User: The target is spermidine N(1)-acetyltransferase from Bacteroidota: MKLLDNEILKLRALEPEDIDMFSLWENDSAYWKQGQTIAPYSRYALKQYIAAAQSDIYETKELKLVIVRICDNQAIGIVDIFNIDHYHSRLEFGILIDPKYKRKGYAIQTIEIVSRYVLDFLHIHQMYCRVSENNEASCLMLEKSGFVRTCVLKDWLRTESGFENVVMYQLIAHNYVD
The starting design is a 69-residue minibinder: DDEKIFSAREKIKDILENSDIDDETIEIIRELLKELKKLVPKSKNFGKFIKILAELQSQVTKKYILDNK

In silico complex, binder last:
Amino acid sequence: MKLLDNEILKLRALEPEDIDMFSLWENDSAYWKQGQTIAPYSRYALKQYIAAAQSDIYETKELKLVIVRICDNQAIGIVDIFNIDHYHSRLEFGILIDPKYKRKGYAIQTIEIVSRYVLDFLHIHQMYCRVSENNEASCLMLEKSGFVRTCVLKDWLRTESGFENVVMYQLIAHNYVD
Amino acid sequence: DDEKIFSAREKIKDILENSDIDDETIEIIRELLKELKKLVPKSKNFGKFIKILAELQSQVTKKYILDNK
């Protein structure tokens, strides 16, 4: 089945066996800032989350997927899909790639896989994400993936040196009217 | 158009309950969801049918992504 894969990567549901990897990535301080988590999650809280996340995305309004490299079955990151709004036909997403696997084109490929599923299979109207303006790598990656910068949220994130702007990027499906 | 929406829902539910996961059924579901995206905004029962579409999108994700490990 080809809904959430390409030749190189596949996306799969989060499983209980992923707890150590999930704990490491969810408690990364860079991820905290973008996800606005101030303190790390306990291992117990993460186990409870994994159990609940396998149920019903209609109720939870979120979906976390593990990014897996097919050739060696290595987990390399996480896609976080959240703020699912069926009425307005939009959702927010984020991607974390383990630093060991960065700058290999995996993030762009992951975005292509997710956007194909969300926009071209489910026919949800748009995807969006919010990124610190200072995260130049993420901004460039999103622009290469066809996302358009559409607004700036000023002083949205508190930092050690003050505040940072957040930029919103949107990818909106083409509407074909017959 | 309401009749077409109910028909598409029943077709998708039947496929999810009774068919193996393969490329042919995936494409049928893709086209049915595309048709629903076009029809639901035009319905006088918009709120009801948005709920139906959301439930179908979730059921498709559950069968093909969450349960297919």
How does it sit?

Model: Its second and third helices face the target. Binder I26, I29, V60 and Y64 gather around target F121, F46 and I50 lean on target Y87, and A54, E55 and S58 meet target Y58. Binder Q57 hydrogen-bonds to the target's L122 backbone, and T61 to target Y117. All structures and binding changes here are computed rather than measured.

User: Taking that as the reference, what does K69I do?

Model: It is predicted to bind much more weakly. This terminal residue trades target E15 for L4, and binder S58 loses its hydrogen bond to target D56. A positive charge may suit the spot near that glutamate.

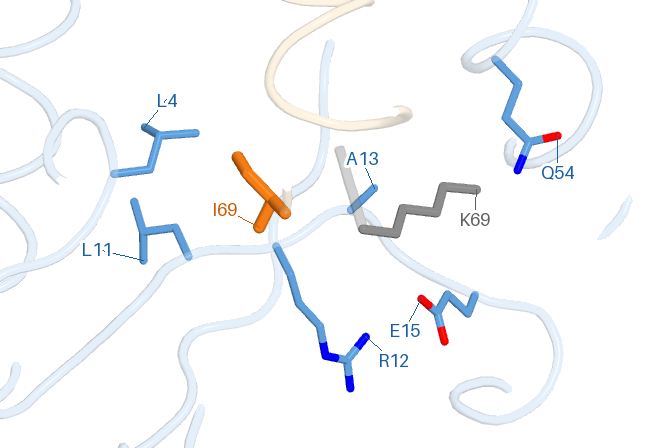
K69I near target L4 and E15, with the old side chain gray, the new one orange and target residues blue. Dashes in these pictures mark polar contacts in a single prediction; the text counts only contacts that most of the models share.

User: And E55D?

Model: Predicted binding hardly moves. The shorter side chain leaves target Y58 and sits near the like charge of target D56, apparently at little cost.

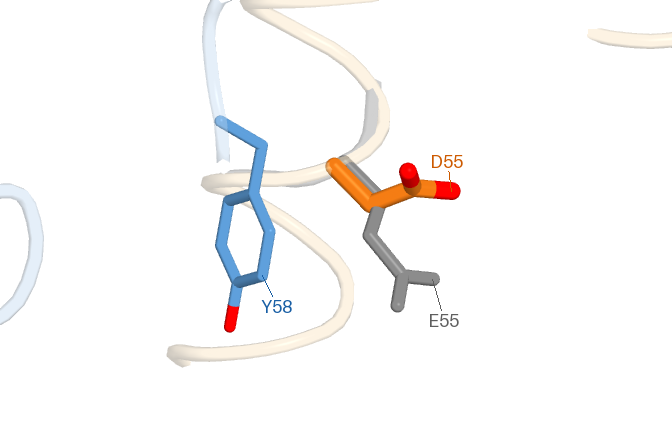
E55D beside target Y58.

User: What about I50R+E55N+S58N+N68S?

Model: A large predicted loss. Binder N58 hydrogen-bonds to target T60 instead of D56, positions 54, 55 and 58 stop packing against target Y58, and T61 leaves target I57. Looser packing along helix 3 may be responsible.

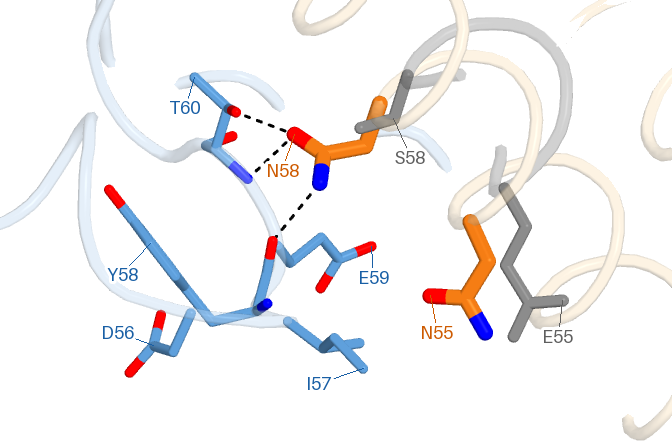
S58N+E55N with target D56, Y58 and T60.

User: A54K+T61K+Y64K+K69R?

Model: The calculation strongly disfavors it and finds no reliable placement. Lysines replace residues that rested against target Y58, I57 and F121, so burying charge is a plausible problem.

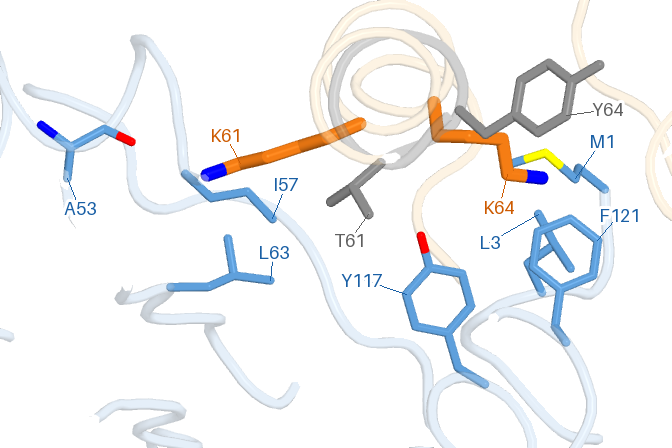
T61K+Y64K laid onto the reference's pose, near target I57, Y117 and F121.

User: How does F46Y+K51R fare?

Model: About level, by the model. Tyrosine keeps an aromatic ring against target Y87, and arginine, like lysine, only grazes target Y58.

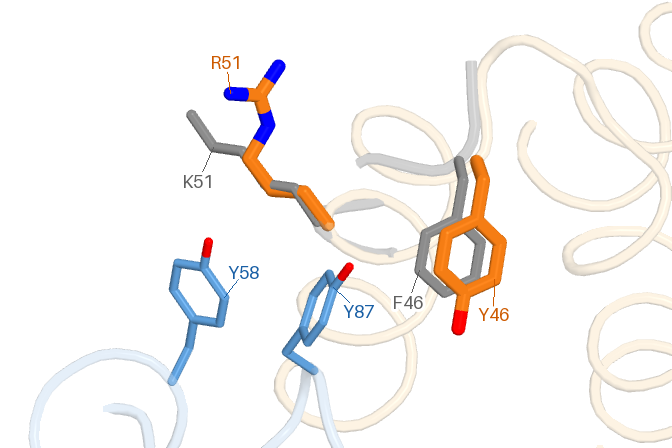
F46Y+K51R with target Y87 and Y58.

User: What does A54G do?

Model: It is predicted to bind more tightly and becomes the reference. Glycine only skims target Y58 and H86, where alanine packed, but binder S58 now reaches target I57, and K62 hydrogen-bonds to the target's Q54 backbone. Removing the methyl may let helix 3 settle differently, although S58 lets go of target D56, and I65 of target Y117.

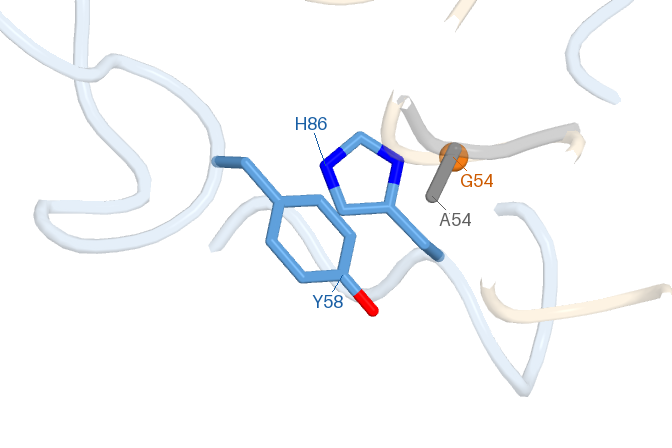
A54G beside target Y58 and H86.

User: E55K+D67E?

Model: No real predicted change, so it is not kept. Lysine lies against target Y58 as glutamate did, and position 67 still has no lasting contact. Binder K62 loses its new hydrogen bond.

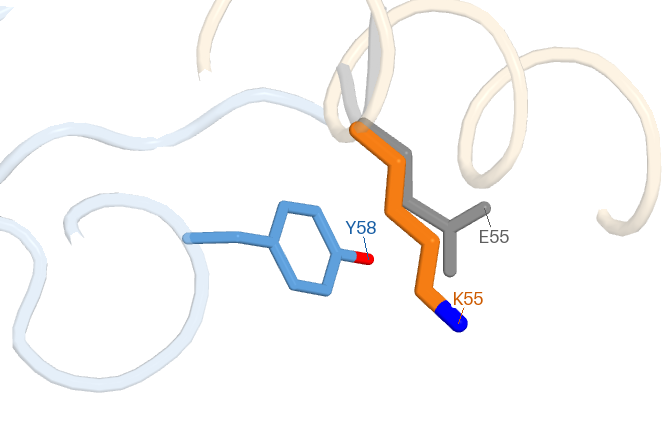
E55K beside target Y58.

User: And D23E?

Model: The calculation is indifferent. The longer side chain on helix 2 rests against target M1, and binder K34 gains a salt bridge to target D178, yet the reference stays.

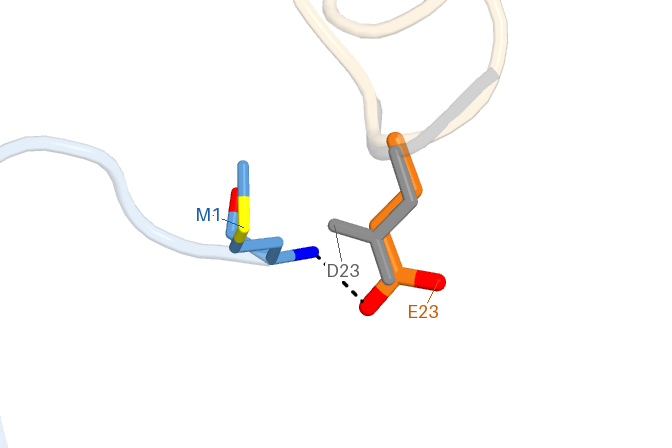
D23E beside target M1.

User: What about K42Y+V60L+T61I+K62F?

Model: This mutant is far less likely to bind, by the model, and its position is uncertain. It removes the side chains through which T61 and K62 hydrogen-bonded to target Y117 and Q54, which may contribute.

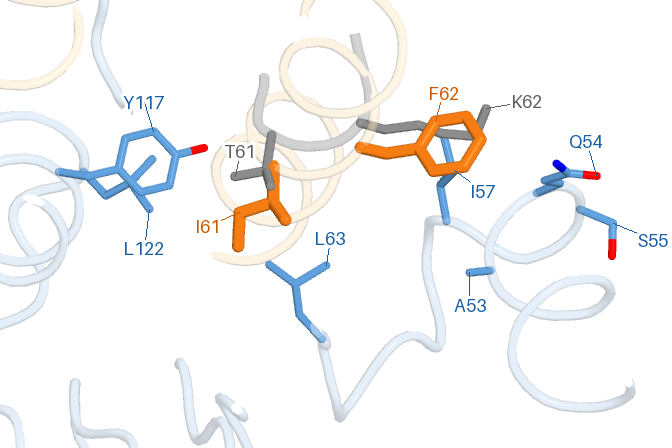
T61I+K62F among target Q54, I57 and Y117.

User: I26L?

Model: Predicted binding is about the same. Leucine covers target L3 and F121 as the equally sized isoleucine did, and binder E27 picks up target M1.

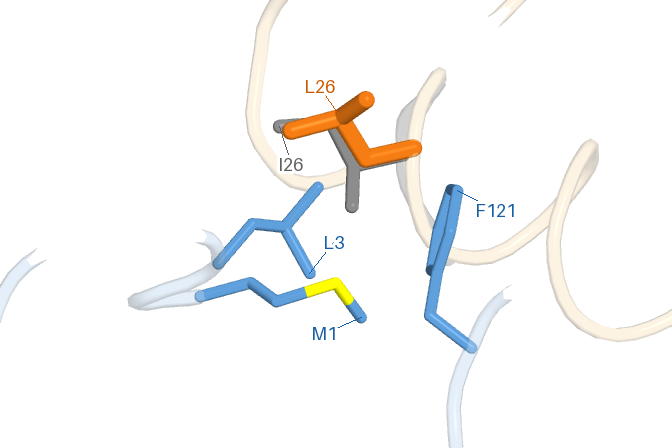
I26L with target M1, L3 and F121.

User: How about I26V+K37M+K38L+F46Y?

Model: It is expected to hurt badly, and no dependable arrangement emerges. Valine offers less bulk to target L3 and F121, and methionine replaces the lysine against target H123, but the contacts cannot identify the cause.

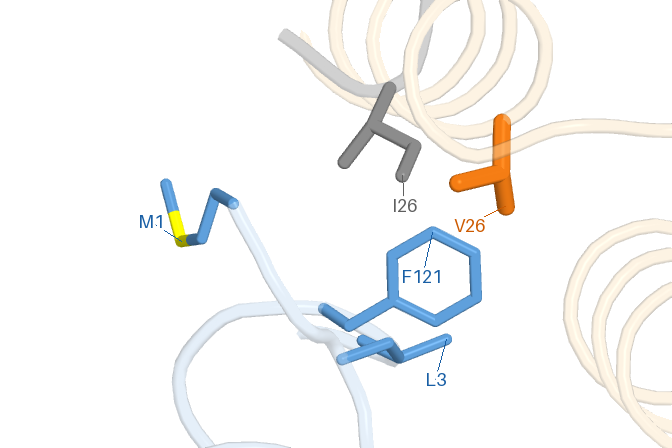
I26V with target L3 and F121.

User: E55Q+V60M+T61V+L66N?

Model: Another large predicted loss, again without a trustworthy structure. Valine resembles threonine in shape but lacks the hydroxyl for bonding to target Y117, and methionine might crowd target F121. Neither mutation is tested alone.

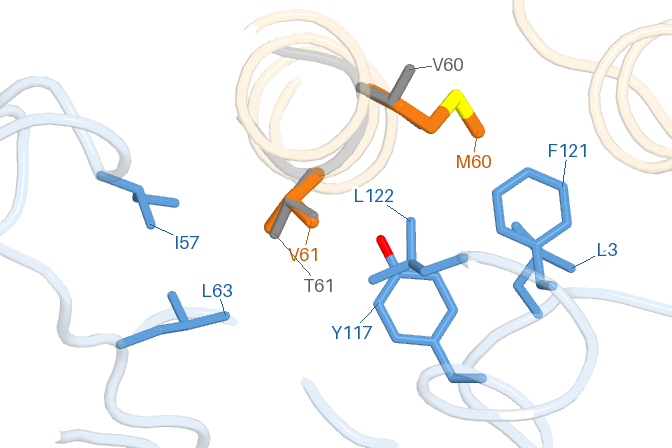
T61V+V60M near target I57, Y117 and F121.

User: What does D23M do?

Model: It is neutral in the calculation. Methionine makes fuller contact with target M1, as glutamate did, suggesting that this contact is worth little.

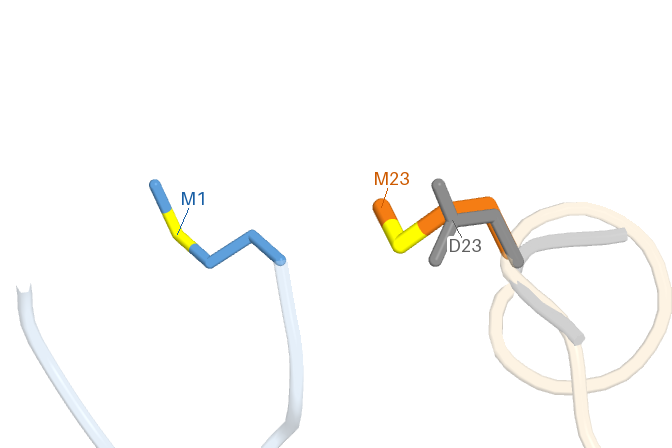
D23M beside target M1.

User: And L53F+E55K?

Model: The calculation favors the pair, which becomes the reference. F53 brushes target L122 and H123, where leucine had no stable contact, while K55 stays against target Y58. E55K was neutral alongside D67E, which hints at a role for the larger ring, but L53F is never isolated and so light a touch explains little.

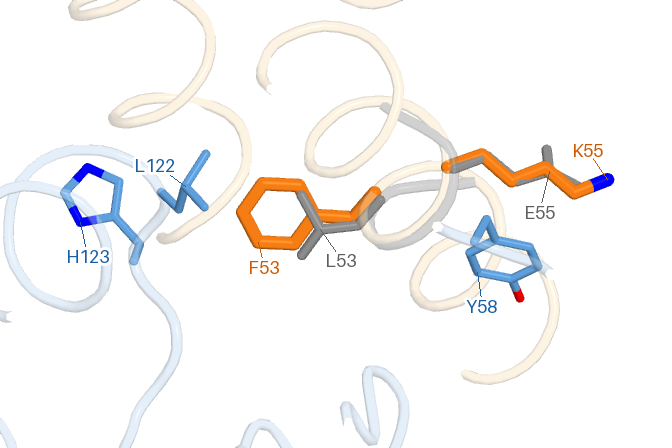
L53F+E55K with target Y58, L122 and H123.

User: What about A8I+L33F+I65L+K69R?

Model: A predicted gain, and all four mutations enter the reference. Binder L65 adds target L4 and R12 to the existing contacts with target A13 and L65. R69 forms a salt bridge with target E15, where the lysine's backbone had bonded to target K10. F33 stays on target F121, I8 is off the interface, and binder I50 shifts from target Y87 to H86. Better packing and charge pairing at the binder's tail could explain it, though the credit cannot be divided.

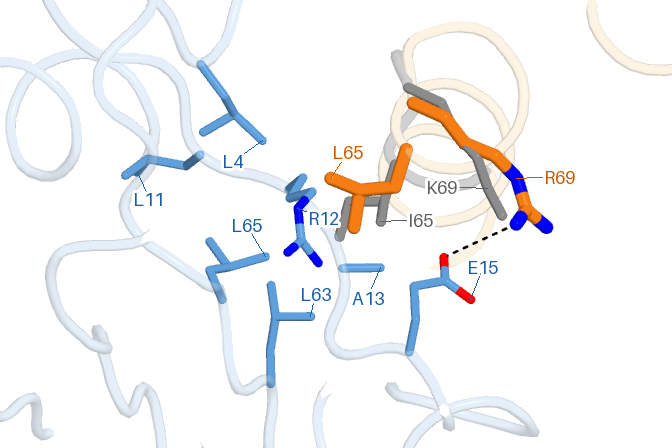
I65L+K69R among target L4, R12, A13, E15 and L65.

User: D23S?

Model: It is expected neither to help nor to hurt. Serine gives up target K2 and only grazes target M1. Binder Y64 gains a hydrogen bond to the backbone of target L4, while binder L65 slips off that residue.

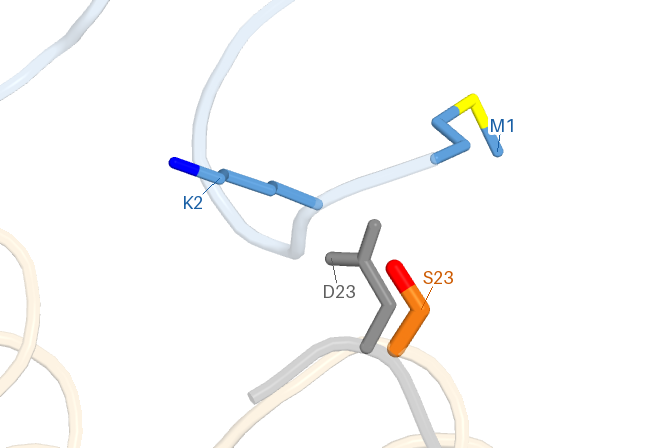
D23S with target M1 and K2.

User: F33H+F46I+Q57Y+V60W?

Model: Much weaker binding is predicted. Y57 lacks glutamine's hydrogen bonds to target H86 and the L122 backbone, and I46 loses target Y87. Binder Y57 and W60 lie against target F121, while binder positions 26, 29, 30 and 33 all leave it. The bulky rings may be displacing helix 2.

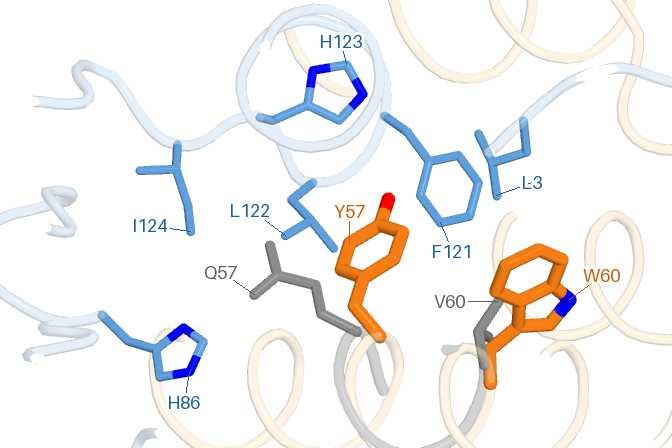
Q57Y+V60W near target H86, F121 and L122.

User: Which design comes out best overall?

Model: The one carrying A8I+L33F+L53F+A54G+E55K+I65L+K69R, which is predicted to bind far more tightly than the start, with a confidently modelled interface.
Its sequence is: DDEKIFSIREKIKDILENSDIDDETIEIIRELFKELKKLVPKSKNFGKFIKIFGKLQSQVTKKYLLDNR

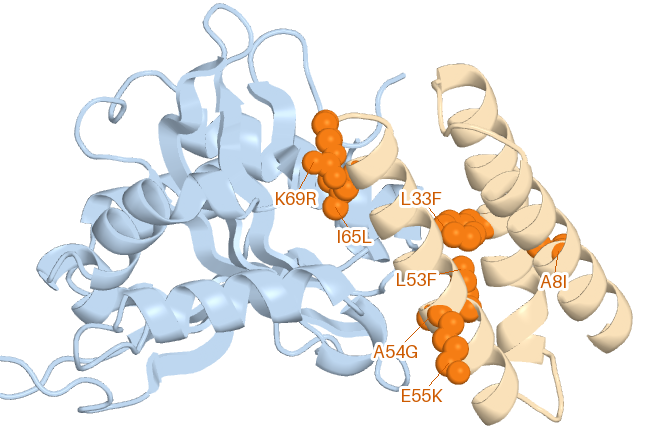
The final complex, with the target pale blue, the binder pale orange and side chains that differ from the start as orange spheres.

User: What does this target want from a binder?

Model: The predictions favor hydrophobic side chains at binder 26, 29, 33 and 60 around target F121, and an aromatic ring at 46 against target Y87. Along helix 3 they favor hydrogen bonders: Q57 for target H86 and L122, S58 for the target's Y58 backbone, and T61 for target Y117. Glycine is preferred to alanine at binder 54, and a positive residue to isoleucine at 69, near target E15. The best design also has F53, and sets binder Y64 and L65 against target L4, though none of these is tested alone. Binder positions 23 and 55 tolerate variety.

The calculation disfavors mutants that put lysines into the packed face, crowd target F121 with large rings at binder 57 and 60, or replace binder T61. Those warnings come from combined mutations, so each is an inference.